# Side-chain requirements of a minibinder for hemerythrin

## The starting interface

The starting design was a helical minibinder of 77 residues, set against a bacterial hemerythrin. Every structure and binding effect described here was computed, not measured.

Target sequence: MPIKWTEDLATGVNEIDDQHKELFKMINELLDACNKGKGREMIDKVILFLSDYVIHHFGTEERLMTRYNYPQSQSHKSQHQYFLRGYSDLKKELEISEERLIAIIGTNQLLSDWLINHIGKVDKALGEFLKTKI

Starting binder: NKEKEIKNIKAMITLYEQVEVFKKATLKEVKEEIEETDSEKERKRLRKIYRDLMRQLRRKQRELRRYQRKLKEVKAQ

Computed backbone of the complex, before any changes:
Amino acid sequence: MPIKWTEDLATGVNEIDDQHKELFKMINELLDACNKGKGREMIDKVILFLSDYVIHHFGTEERLMTRYNYPQSQSHKSQHQYFLRGYSDLKKELEISEERLIAIIGTNQLLSDWLINHIGKVDKALGEFLKTKI
Amino acid sequence: NKEKEIKNIKAMITLYEQVEVFKKATLKEVKEEIEETDSEKERKRLRKIYRDLMRQLRRKQRELRRYQRKLKEVKAQ
Repeated sequence: MPIKWTEDLATGVNEIDDQHKELFKMINELLDACNKGKGREMIDKVILFLSDYVIHHFGTEERLMTRYNYPQSQSHKSQHQYFLRGYSDLKKELEISEERLIAIIGTNQLLSDWLINHIGKVDKALGEFLKTKI
Repeated sequence: NKEKEIKNIKAMITLYEQVEVFKKATLKEVKEEIEETDSEKERKRLRKIYRDLMRQLRRKQRELRRYQRKLKEVKAQ
């Protein structure tokens, strides 16, 4: 598989870590499928996955931040809102295209900085805080 | 907390390596479509995308090297 979730990425919060694993799995499935399906089917799967990811992952983190009064909650939520704007733009582009390539390009542009800046830094900081509370 | 700093740097290295793989795979797909398309308009559009993705890849590679150097420095303390 081109990319892998590895233990050094763990936040220590199982729910968050499981959701990160599913994101890596989706990226690998997208890359593996680029030669195979109809463009619309692949595009629809990307839209569905990212919609579910936003609902469940952001929901999980925002509930935990509220429950435990996380000091950096506003900054963390701002990254969620920035991602939502990028996803909204991508979704519009995906809805008018039949090309599988647009999903691969758009997902790369949306997720590359997300993986590094959110998963690598912001979610790990939340996980460290939550270990002191749970 | 040297051990925690090392762990965080290693995670960043892993993520930059994963993003490098993702961008290289994406660039490969774009390059193949540039070669296969009959439309000069589409080819021009794809070449702009390719150049932008290449610039992004080079930036990520520079950051990867920076974190690799940082890891060596912290371990040497």

Residues belong to the binder unless labelled as the target's. Helix 1 supplied most of the interface. L15 and V19 lay against target L115 and I116, F22 reached target I27 and L31, and T26 met target I104 and I105 while hydrogen bonding to target N108. Salt bridges joined K4 to target E128 and, from helix 2, R45 to target E99 and K60 to target D113.

## The first half and middle of helix 1

K4L with F22L was expected to leave affinity for the target intact. L4 still touched target E128 but could not form the salt bridge. L22 stayed against target I27 and L31 and exchanged target T107 and N108 for target L111, suggesting that an aliphatic side chain could also serve this hydrophobic patch. The starting design remained the incumbent, the best so far and the parent of the next mutant.

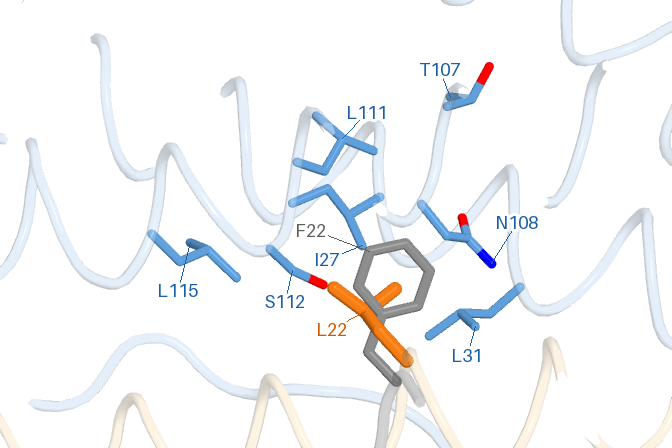
F22L near target I27, L31 and L111, with the old side chain gray, the new one orange and target residues blue. These views use one predicted model apiece and draw its polar contacts as dashes; a bond that most other predictions lack is treated as absent in the text.

Carrying K10R, the binder was predicted to attach about as firmly as before. Lysine and arginine both merely grazed target D8, so the charge and the marginal contact were preserved. The mutation was not kept.

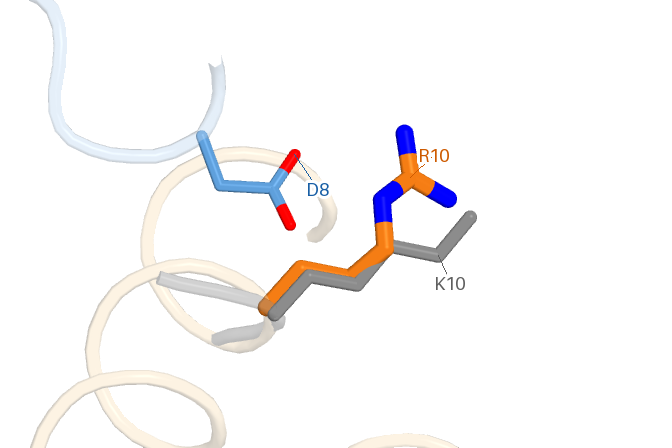
K10R beside target D8.

Y16E with K23M was predicted to be detrimental to binding and was dropped. E16 rested on target I116 as the tyrosine had, placing a charge against a nonpolar side chain. M23 lost the hydrogen bond to target N108, and the salt bridge from K60 to target D113 also disappeared. Either mutation could have been responsible.

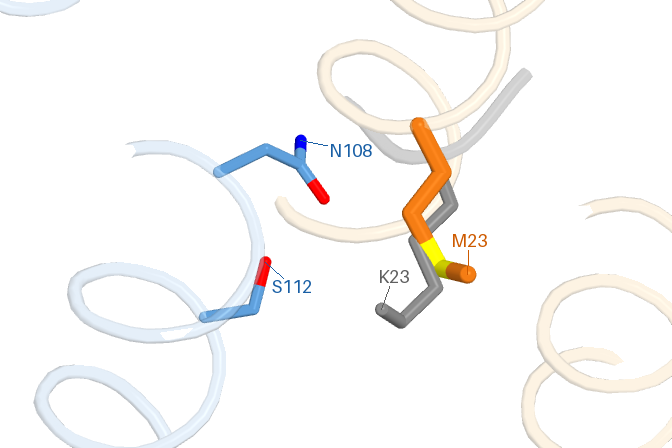
K23M beside target N108 and S112.

## The surface around target I105

Per the model, binding after I49Y moved neither up nor down. The tyrosine, on helix 2, retained target I105 and extended to target I102, but the wider contact brought no evident benefit and I49 stayed.

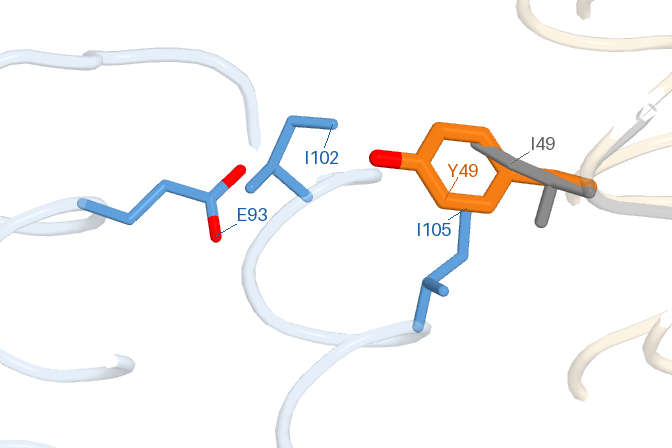
I49Y with target E93, I102 and I105.

T26D with I49F was expected to lower affinity sharply, and neither was kept. D26 preserved the hydrogen bond to target N108 but no longer packed against that residue or target I104, while V19 parted from target L115. F49 touched the same residues as the tolerated tyrosine. The likelier cause was therefore the cost of stripping water from a carboxylate beside the target's isoleucines, although T26D was not tested alone.

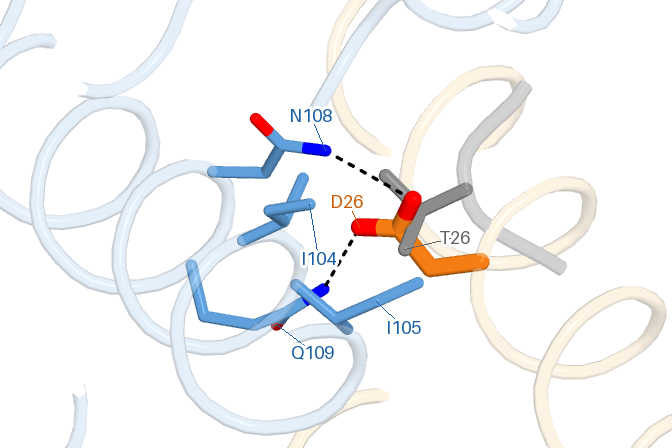
T26D with target I104, I105 and N108.

## The loop around target G37 and the adjoining helix

Carrying E29Q and E32H, the binder was predicted to attach more firmly. E29 had simply leaned on target C34, and E32 had lacked a steady partner. Q29 now met target G37 as well, hydrogen bonded to the backbone of target G39 and made a main-chain hydrogen bond with target C34. H32 bonded to the backbone of target N35 and lay over target K36 and G37. Unlike glutamate, both side chains can donate hydrogen bonds, which may suit this exposed backbone. Their contributions were not separated, and the double mutant became the incumbent.

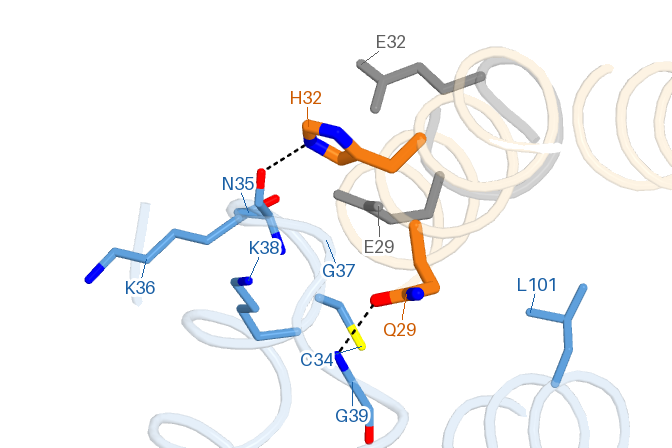
E29Q and E32H along target C34 to G39.

F22N was, by prediction, detrimental to binding relative to the new incumbent. The ring had nestled among target I3, I27, L31 and L111, whereas asparagine only brushed its neighbours. Together with the earlier tolerance of leucine, this implied a need for nonpolar bulk, and F22 was retained.

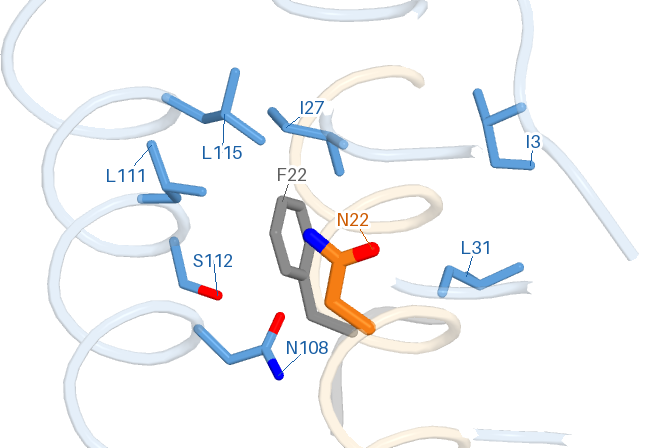
F22N among target I3, I27, L31 and L111.

Modelled binding after H32F stayed level. Phenylalanine covered target K36 and G37 without the hydrogen bond to target N35, suggesting that the bond was dispensable when a ring remained. H32 was kept.

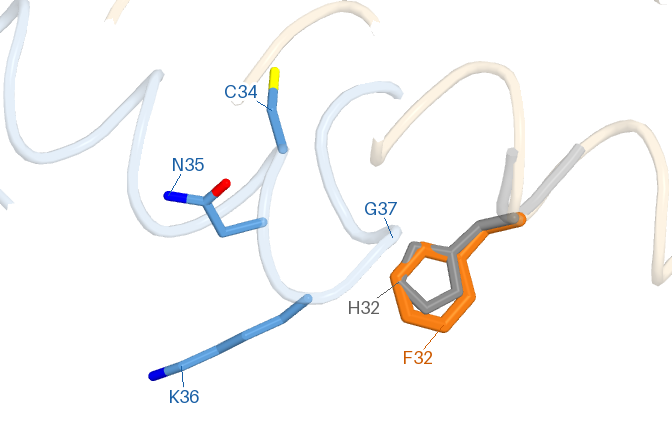
H32F beside target N35, K36 and G37.

## The edge near target Q109

Q56L was expected to leave affinity essentially unchanged and was not adopted. Both side chains at this helix 2 position scarcely reached target Q109, which probably left leucine little surface to bury.

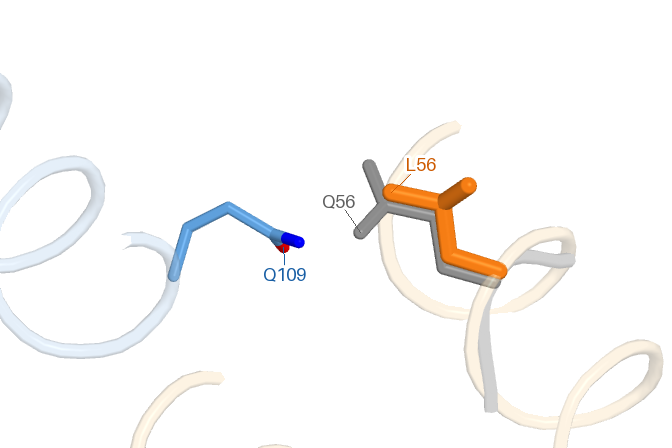
Q56L beside target Q109.

With K23H, the binder was predicted to attach with equal firmness. K23 had hydrogen bonded to target Q109 in the incumbent, while histidine made no lasting contact, so that bond appeared to contribute little. The incumbent stood.

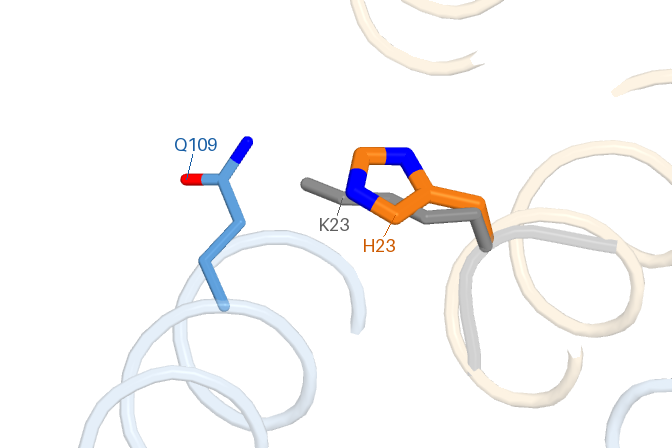
K23H near target Q109.

## The face opposite target L31 to G37

H32Y was likely neutral for computed binding and was set aside. Like phenylalanine, tyrosine lay over target K36 and G37 without bonding to target N35. The main-chain bond between Q29 and target C34 was also lost, at no apparent cost.

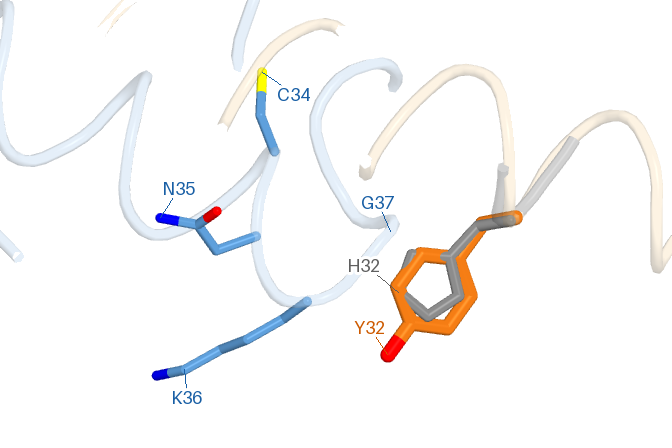
H32Y beside target C34 to G37.

Per the model, binding after A25R moved steeply downward. Alanine had sat against target L31, but arginine left that contact and only skimmed target M1 and N35. V21 also separated from target I3, and Q18 from target L115. The long, charged side chain probably could not fit where a methyl group had, and shifted the binder. A25 was retained.

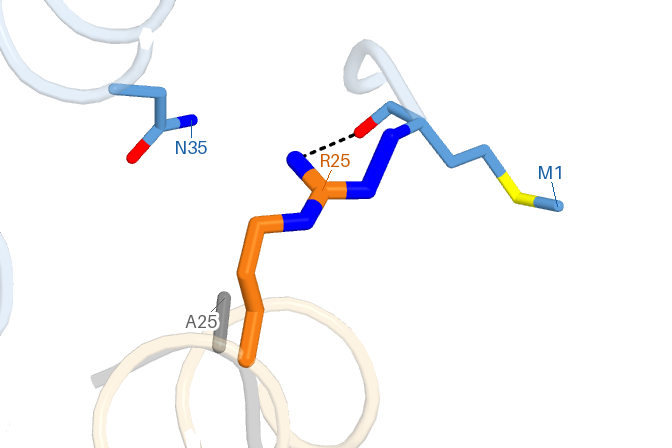
A25R near target M1 and N35, with the old binder laid onto the new pose.

## The central contacts of helix 1

T26V was expected to raise affinity. In the incumbent, threonine had touched target I105 and hydrogen bonded to target N108. Valine gave up that bond and packed against target I104 and N108, while V19 regained target L115 amid other shifts along the helix. Replacing a hydroxyl with a methyl preserves the branched shape, and plausibly suited this largely nonpolar surface, consistent with the poor result of the mutant containing D26. T26V joined E29Q and E32H in the incumbent.

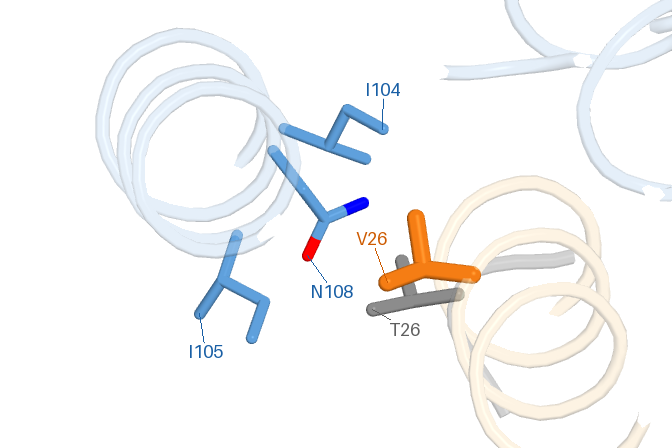
T26V with target I104, I105 and N108.

Carrying L15F, the binder was predicted to attach less firmly. Leucine had fitted against target L9 and L115, whereas the ring met target I116 instead. M12 lost target G120 and K121, and K4 lost its salt bridge. The larger side chain seemed to unsettle this end of the helix despite being hydrophobic, and L15 stayed.

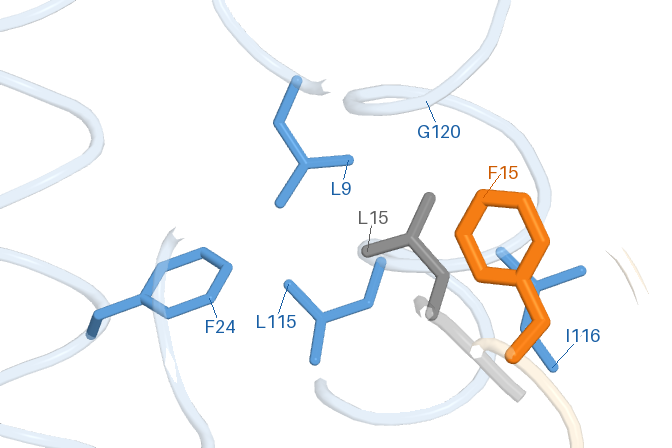
L15F among target L9, L115 and I116.

## The flanks of both helices

K7R was predicted to be neutral for binding and was not kept. Neither basic side chain made steady contact with the target.

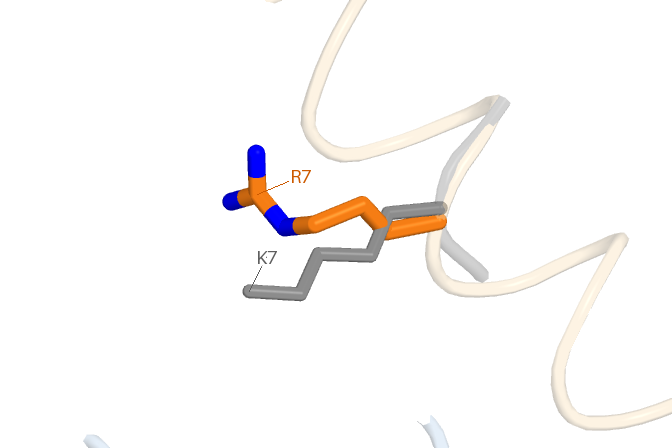
K7R, with no target residue close enough to be drawn.

Computed binding after N8D with E73R moved neither up nor down. N8 had grazed target K124, and D8 sat near the like charge of target E128, while position 73 stayed out of contact. Any repulsion may have been weak, or offset as L15 met target I116 and Q56 bonded to target Q109. Neither mutation was carried forward.

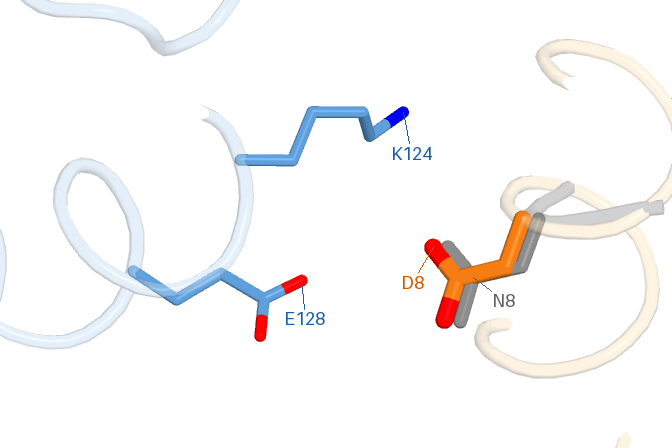
N8D near target K124 and E128.

K10R with L53Q was expected to leave affinity intact. R10 again hardly reached target D8, and Q53 lay against target I105 as leucine had, so this helix 2 contact apparently tolerated a polar residue. The incumbent was unchanged.

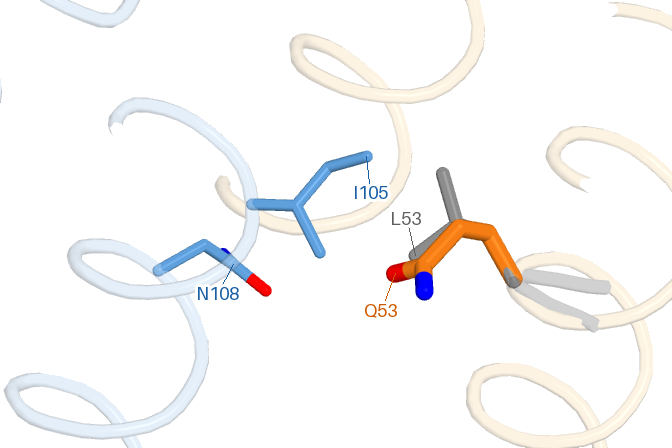
L53Q beside target I105 and N108.

Carrying Q56F, the binder was predicted to hold about as firmly as the incumbent. Even an aromatic ring made only glancing contact with target Q109, echoing the leucine result, and Q56 remained.

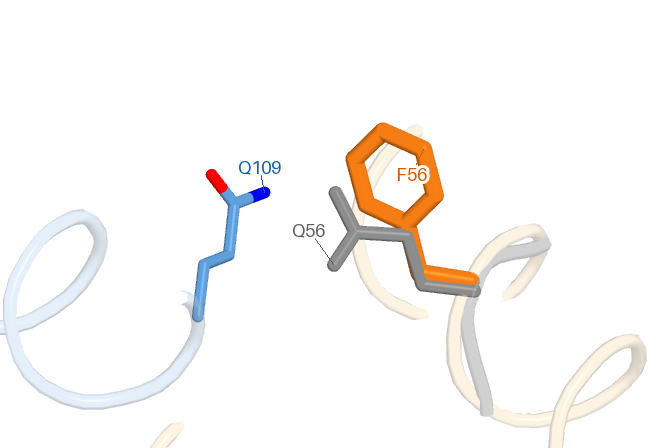
Q56F beside target Q109.

K4L with K23S was likely neutral for predicted binding and was not adopted. L4 lost the salt bridge to target E128, S23 only brushed target N108 where lysine had hydrogen bonded, and K60 lost its bridge to target D113. The contacts alone did not explain this tolerance, though polar pairs that compete with water often contribute little.

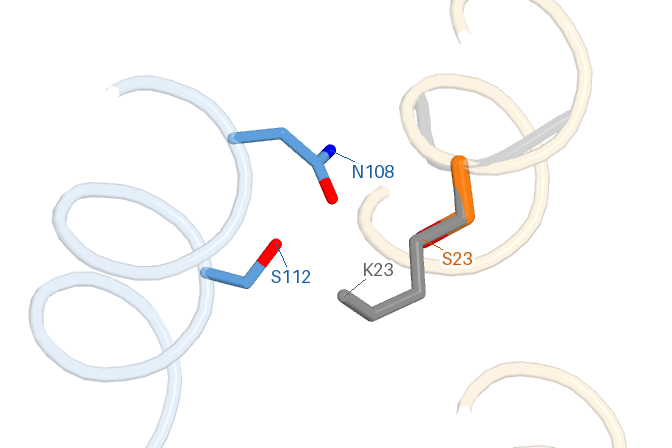
K23S beside target N108 and S112.

## The interface as a whole

The best design carried T26V, E29Q and E32H. It was predicted to bind far better than the starting design, and its interface was modelled with confidence.

Final binder: NKEKEIKNIKAMITLYEQVEVFKKAVLKQVKHEIEETDSEKERKRLRKIYRDLMRQLRRKQRELRRYQRKLKEVKAQ

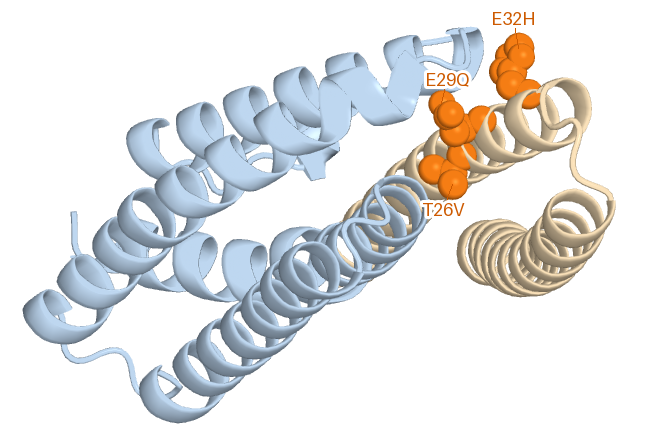
The final complex, with the target pale blue, the binder pale orange and the side chains of V26, Q29 and H32 as orange spheres.

The predictions favored a closely fitted nonpolar face on helix 1. This meant leucine at position 15 against target L9 and L115, a sizeable hydrophobic residue at 22 against target I27 and L111, a small one at 25 against target L31, and valine at 26 beside target I104. At the loop around target G37, they favored glutamine at 29 paired with histidine at 32 over the original glutamates, with phenylalanine or tyrosine serving about equally at 32.

Substitutions at positions 4, 7, 8, 10, 53, 56 and 73 made little predicted difference, as did K23H, K23S and I49Y. The predictions argued against an aromatic ring at 15, a small polar residue at 22 and, especially, a long charged one at 25. Less certainly, because each was tested with a second mutation, they also disfavored acidic residues at 16 and 26, where the binder faced the target's isoleucines.